Editing a minibinder against CheW

A phenylalanine that follows two consecutive prolines stands out in the sequence of this target, the purine-binding chemotaxis protein CheW from a Clostridia bacterium. A script made successive edits to a 72-residue helical minibinder against it, and each design was compared with the parent sequence, meaning the best one up to that point. All structures and binding outcomes were computed, and none was measured.

Target sequence: MLKLIEVAKGGLFMVEYQFIVFSLNAEEFGLPVGTVREIVQPQKIVKLPQSSELIEGVISLRKEVIPVIDLKKRFYGITTENLETNRIIIVGLDGWLVGILVDDVSEVVSLQAKNIASLPPFVQQVVTGCGLQGIGKLKERIVILLDLAQAFSGAEKNLLQEVVN

Starting binder: MKEELRKIFDEIFEEVDKEEFLEELGVTEEEFERFLSGDFDEKTNYDAVLRLLFFLFKHNPDEFLEILKENQ

The starting binder had no reliable predicted position on CheW, so its residues could not be assigned contacts.

The first design carried E24→K, a charge reversal in the binder's second helix. Following this edit, the target was predicted to be bound about as well as by the parent sequence. The binder's placement stayed uncertain, and the edit was not kept.

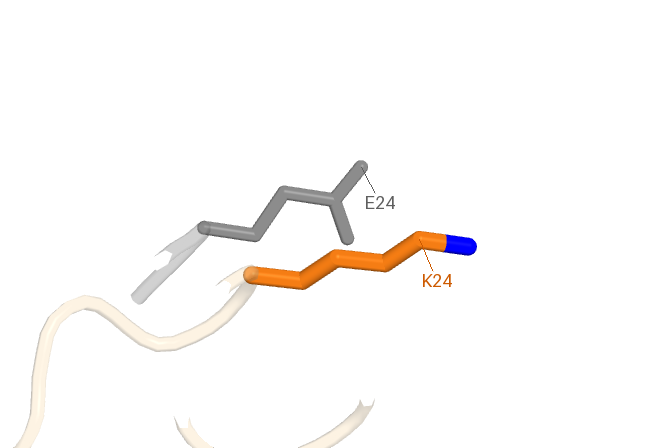
Binder edit E24→K, with the old side chain gray and the new one orange; target residues, blue in close-ups, are too distant to be drawn here. The close-ups each come from a single predicted structure, whose polar contacts are dashed; the description keeps to bonds found in a majority of the models.

V49→F + L50→M + F57→E + K58→L altered the fourth helix, adding an aromatic ring at one position and trading another for an acid. Introduced together, these edits lowered the predicted affinity and were dropped. Without a dependable complex, the loss could not be traced to any contact.

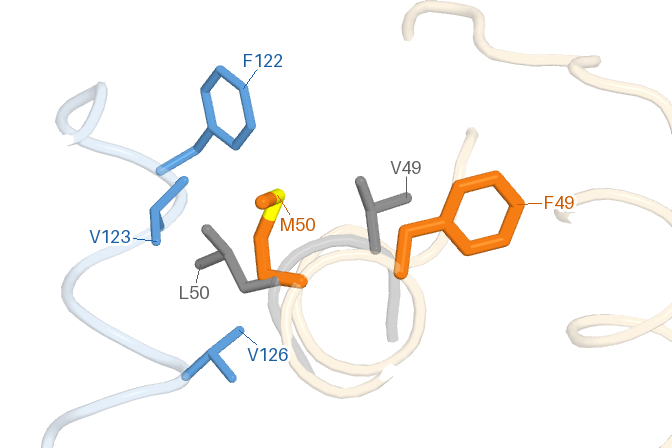
L50→M and V49→F near target F122, V123 and V126, with the old binder laid onto the new pose.

F57→A + L65→E cut a ring in the fourth helix back to a methyl group and put a charge in the fifth. Per the model, the pair probably impaired recognition of CheW, and it was discarded. Losing two large nonpolar side chains was a plausible cause, though no settled pose supported it.

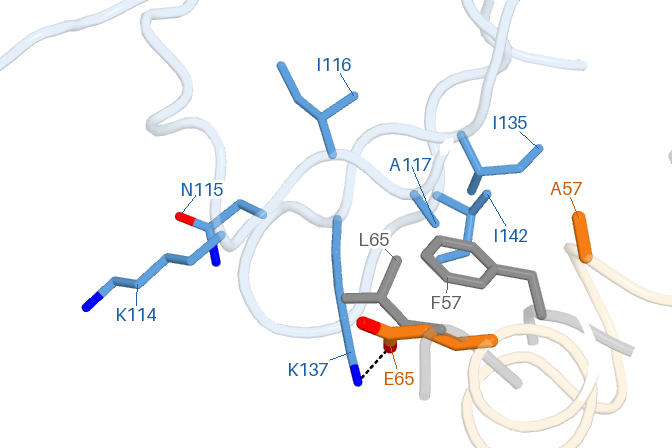
F57→A and L65→E with target A117, I135, K137 and I142.

D47→L replaced a short acid in the fourth helix with a hydrophobic side chain. Given this edit, the variant was expected to fall short of the parent sequence, which was retained. The placement remained unresolved, but this single change suggested that added hydrophobicity did not help everywhere.

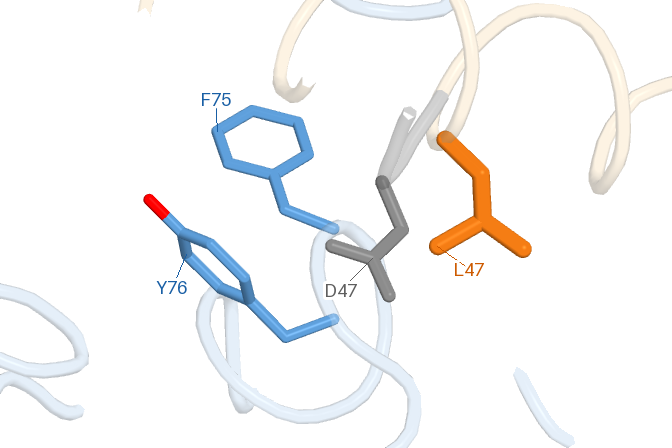
D47→L beside target F75 and Y76.

L65→I kept the size and nonpolar character of a fifth-helix residue while moving its branch closer to the backbone. In the calculations, the binder bearing it performed like the parent sequence. It found no definite site, and the leucine stayed.

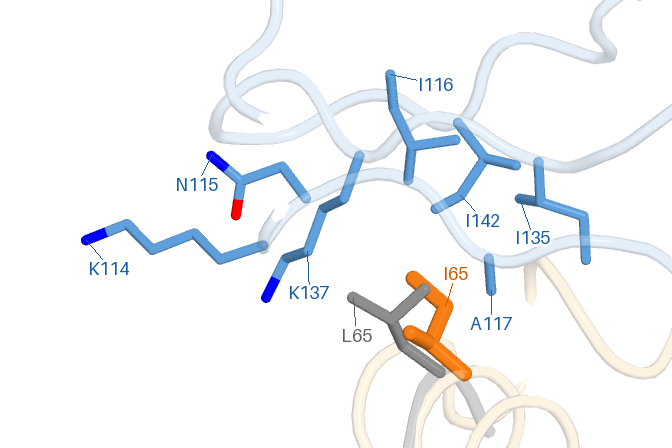
L65→I with target I116, A117, I135 and K137.

F40→W + F57→Y enlarged two aromatic residues, one in a loop and one in the fourth helix, and gave each a hydrogen-bonding group. The prediction was that these edits might make the binder less potent, so neither was kept. No trustworthy contacts were available to explain why.

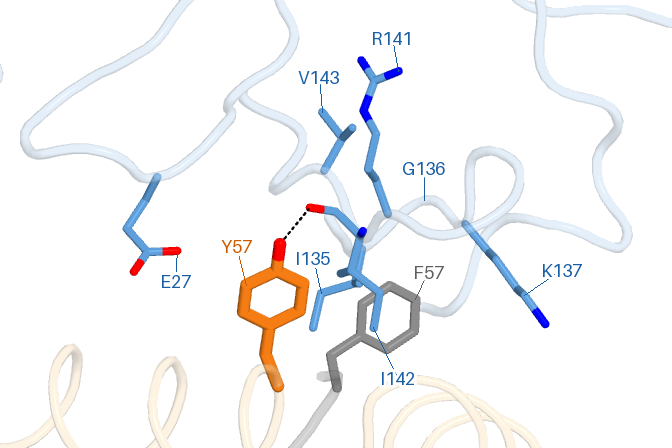
F57→Y with target E27, I135, K137 and I142.

D47→Q + K58→L removed a negative and a positive charge from the fourth helix. After these edits, CheW was predicted to be bound less well than by the parent sequence, and both were dropped. Each position had now lost its charge in two unfavorable designs, although the docking was still too uncertain to supply a reason.

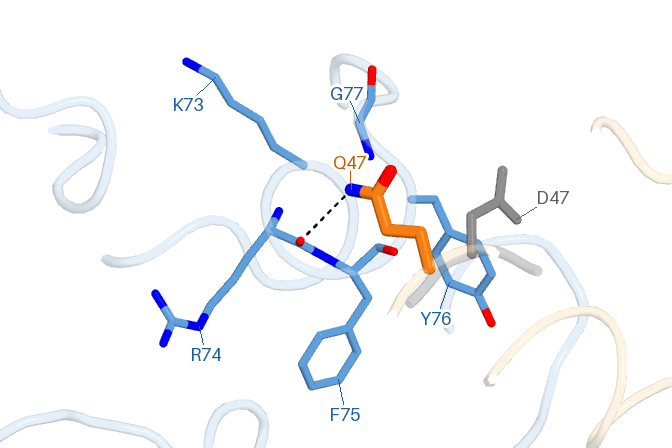
D47→Q near target R74, F75 and Y76.

M1→W + K2→E + D47→E + Q72→N changed both ends of the binder and lengthened the acid at position 47. Together they gave a greatly improved computed affinity, and this design became the parent sequence.

The binder now took up a well-defined position. Its W1 lay against target P120, F122 and V123, where a broad indole ring suited the nonpolar surface around the phenylalanine that follows the prolines. Binder N72 formed a hydrogen bond to the backbone of target S118, while E2 and E47 had no consistent partner on CheW. The two ends may have helped fix the binder in place, but no edit was tested alone, so the credit belonged to the group.

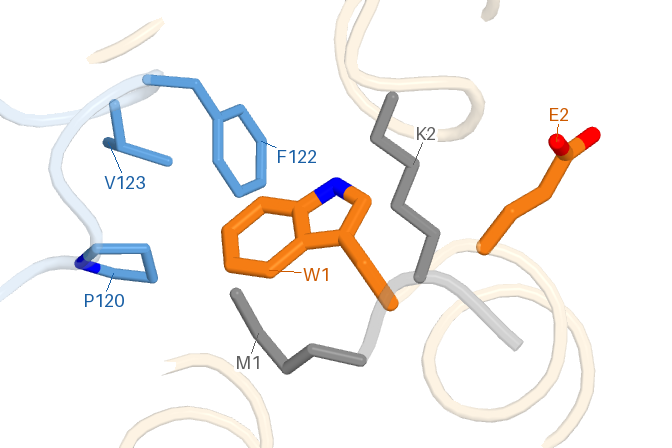
M1→W and K2→E with target P120, F122 and V123.

P61→E + L65→R put charges into the fifth helix, where binder P61 had touched target I142 and binder L65 had rested on A117 and I135. According to the model, recognition was probably much impaired, and the pair was rejected.

E61 still reached I142 and formed a salt bridge with target K137, but R65 brought a positive charge close to that same lysine. Binder D62 lost its own bridge to K137, and binder F57 and L68 lost contact with I144 and A117, respectively. There were gains too: binder Y46 hydrogen-bonded to target R74, R51 did so to the backbone of F75, and L50 reached L132. Repulsion and lost nonpolar contact probably outweighed them. A new salt bridge has to be judged alongside whatever it displaces.

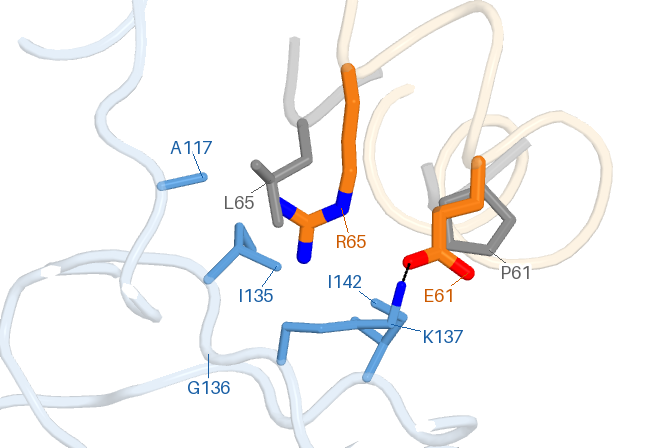
L65→R and P61→E with target A117, I135, K137 and I142.

F40→Y + V49→E + L53→Q + D62→E came next. Binder F40 had covered target F122, V123 and V126, V49 had met V126 and V127, L53 had met L119 and V123, and D62 had paired with K137. The variant was expected to fall far short of the parent sequence and was set aside. It no longer docked reliably. Burying an acid and an amide against valines would cost them their interactions with water, a likely explanation, although the four edits were not separated.

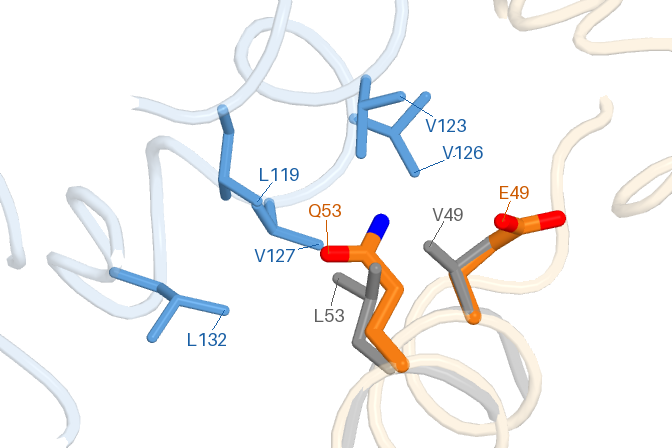
L53→Q and V49→E with target L119, V123, V126 and V127, the variant laid onto the earlier design's pose.

G38→F + T44→V changed two loop residues of the binder. G38 had grazed target F122, and T44 had leaned on V126. The binder bearing these edits underperformed the parent sequence by a wide predicted margin, and they were not kept. Its placement became uncertain. The loop may have needed the flexibility of glycine or the hydroxyl of threonine, or it may have lacked room for a ring.

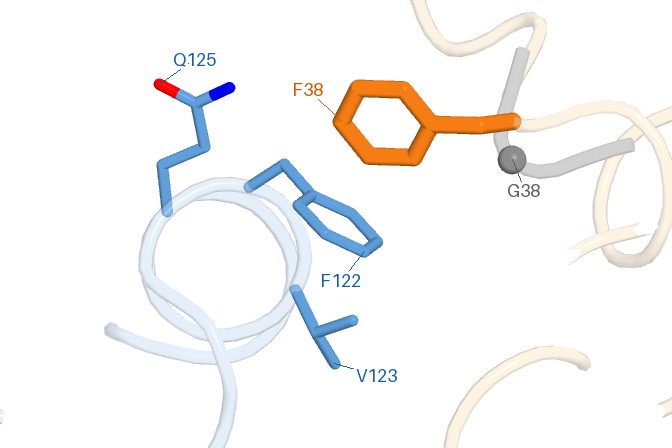
G38→F beside target F122, V123 and Q125.

L50→V + F57→L made two fourth-helix residues smaller while keeping them nonpolar. Binder L50 had contacted target F75, V127 and C130, and F57 had sat on I135 and I144. The model suggested a more potent binder, and both edits entered the parent sequence.

V50 kept F75 and V127 but gave up C130, while L57 added I142 to its isoleucine partners. Elsewhere, binder L53 left target L119, L65 left A117, and K58 lost its salt bridge to E27. Leucine may have fitted among the branched side chains of the target's strands better than a flat ring did, but the contact changes were mixed and neither edit was isolated.

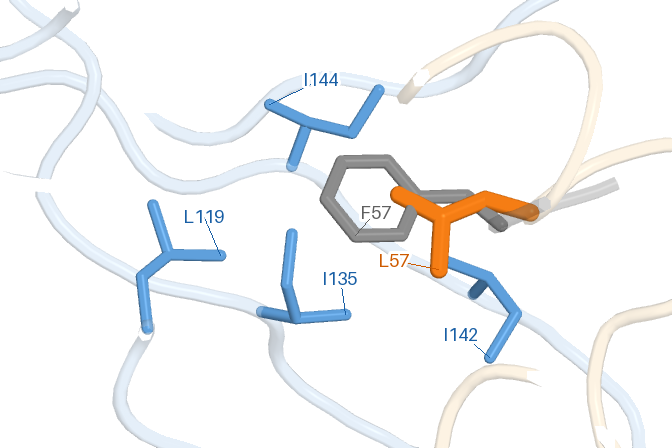
F57→L among target L119, I135, I142 and I144.

P61→F replaced the binder's fifth-helix proline, which had touched target I142. Following this edit, predicted binding was far worse than for the parent sequence, so the proline stayed. F61 reached both K137 and I142, while binder K58 lost touch with target E27. These small shifts hardly explained so large a drop. Proline may have been setting the local backbone shape, or the ring may have been too bulky.

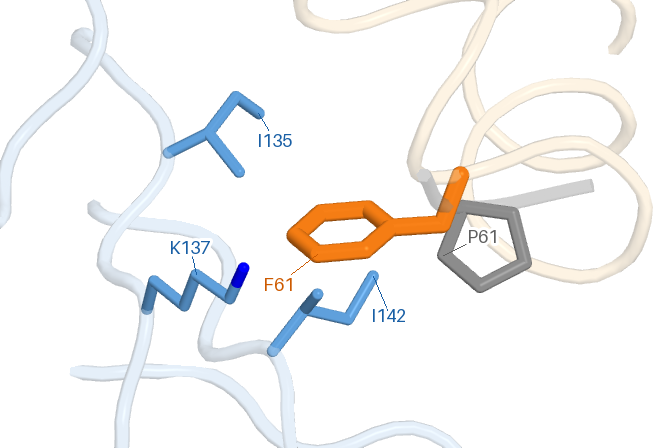
P61→F with target I135, K137 and I142.

F54→L shrank a fourth-helix residue that had nestled among target F29, F75, Y76 and I144. The computed affinity was roughly conserved, and the parent sequence kept F54. L54 held all of those partners except F75, and binder P61 slipped off I142. This largely aromatic patch apparently accepted a sizeable nonpolar side chain without requiring a ring.

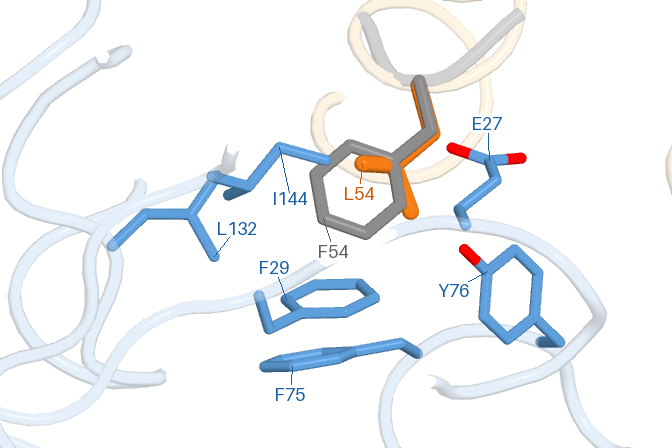
F54→L with target F29, F75, Y76 and I144.

R51→N + L68→F edited the fourth and fifth helices. Binder R51 had only brushed target F75, Y76 and G77, whereas L68 had lain against L119 and P120. Per the model, the pair probably weakened recognition severely, and it was discarded. No clear binding position remained. A rigid ring might have crowded the target's loop, though the loss of the arginine could also have mattered.

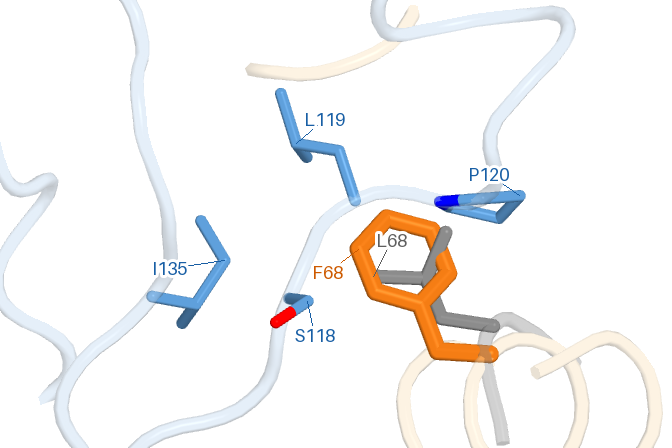
L68→F near target S118, L119, P120 and I135.

L53→I + L57→Y + P61→H + N72→D changed residues spread along the interface. Binder L53 had touched target V123, L57 had met I135, I142 and I144, P61 had met I142, and N72 had hydrogen-bonded to the S118 backbone. Given these edits, the variant was expected to bind far less well than the parent sequence, and none was retained. The complex lost its defined arrangement. Possible causes included polar groups facing isoleucines and the inability of a charged aspartate side chain to donate a hydrogen bond.

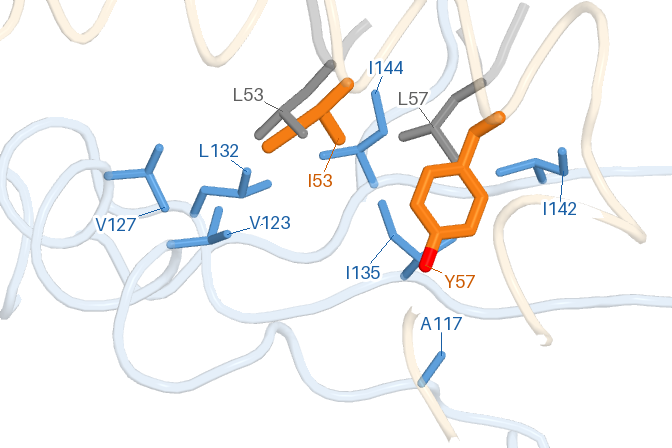
L57→Y and L53→I with target V123, V127, I135, I142 and I144.

F40→K + T44→M + R51→H + F54→Y involved two regions. Binder F40 had lain across target F122, V123 and V126, with T44 also on V126. R51 had skimmed target residues 75 to 77, and F54 had occupied the patch of F29, F75, Y76 and I144. In the prediction, this binder greatly underperformed the parent sequence and was rejected. It could not be placed with confidence. A charge at position 40 and a hydroxyl at 54 plausibly suited those nonpolar surfaces poorly, but no single edit could be blamed.

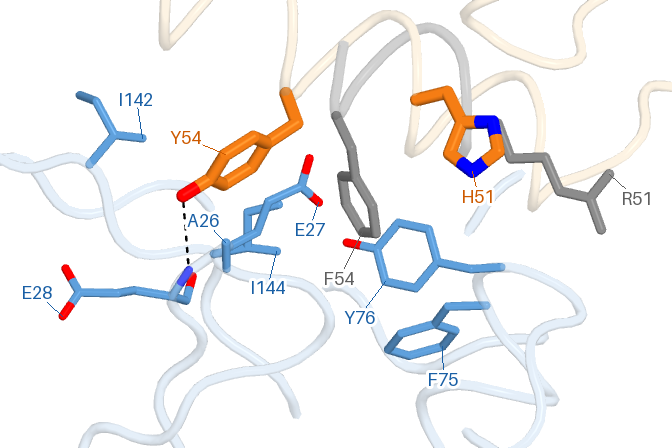
F54→Y and R51→H with target E27, F75, Y76 and I144.

Y46→P replaced a tyrosine near the start of the binder's fourth helix, where it had contacted target V126 and C130. The edit was predicted to make the binder more potent and was carried into the parent sequence. P46 kept both partners, and binder V50 now reached C130. Proline disrupts the middle of a helix but often fits its first turn. Here it may have stiffened the helix start or, being smaller, allowed a closer fit.

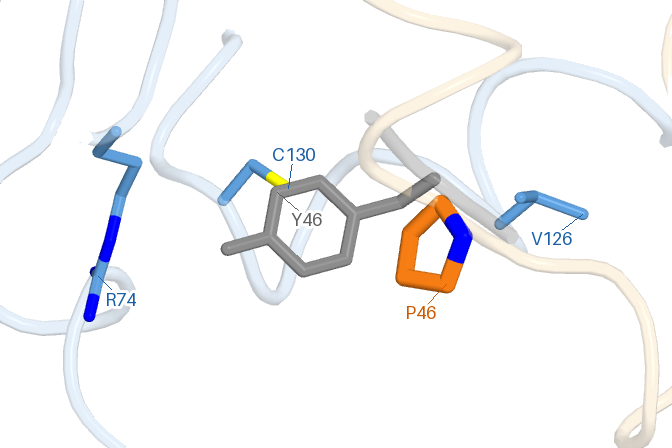
Y46→P with target R74, V126 and C130.

K58→G removed a fourth-helix side chain that had rested against target E27. After this edit, CheW was predicted to be bound worse than by the parent sequence, and the lysine stayed. G58 made only glancing contact with E27, although binder L65 picked up target I135. The lost contact and glycine's tendency to loosen helices were both plausible causes. Leucine here had also appeared only in unfavorable designs, though always with other edits.

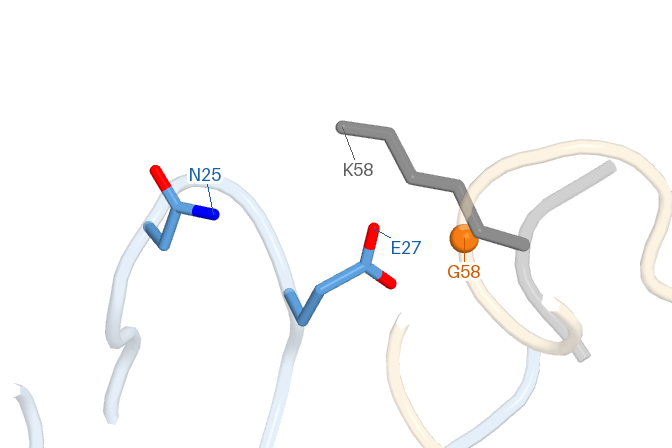
K58→G beside target N25 and E27.

The best design overall carried M1→W + K2→E + Y46→P + D47→E + L50→V + F57→L + Q72→N. It had a confidently modelled interface and was predicted to bind far better than the starting binder.

Final binder: WEEELRKIFDEIFEEVDKEEFLEELGVTEEEFERFLSGDFDEKTNPEAVVRLLFFLLKHNPDEFLEILKENN

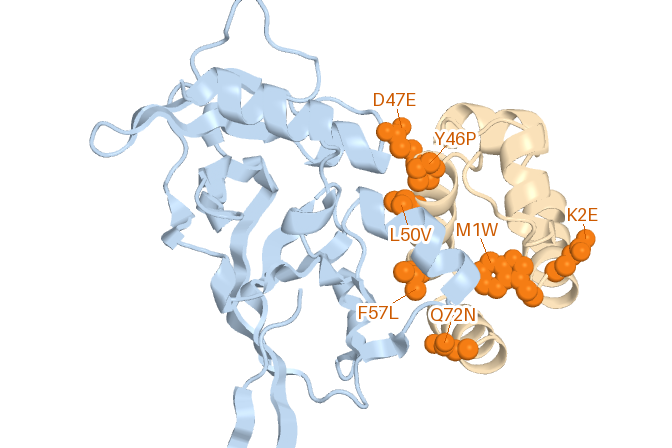
The whole final complex, with CheW pale blue, the binder pale orange and the side chains that differ from the start as orange spheres.

For this face of CheW, the predictions favored a mostly nonpolar interface with carefully sized side chains. Along the target's helical stretch of F122, V123, V126, V127 and C130, they favored aromatic rings at binder W1 and F40, compact residues at T44, P46, V49 and V50, and leucine at 53. Binder position 54 suited phenylalanine or leucine against target F29, Y76 and I144, while position 57 suited leucine against I135 and I144. Binder L68 covered target L119 and P120, and L65 lay against K137. Polar residues completed the interface, with binder K58 beside target E27, N71 against P120 and N72 hydrogen-bonded to the S118 backbone.

The predictions also favored keeping proline at binder position 61 and an acid at 47, although neither was a steady contact in the final complex. They disfavored phenylalanine at 61, glycine at 58 and leucine at 47, each tested alone. On the weaker evidence of combined edits, they disfavored charged or polar groups at 40, 49, 53, 57 and 65, and new aromatic bulk at 38 or 68.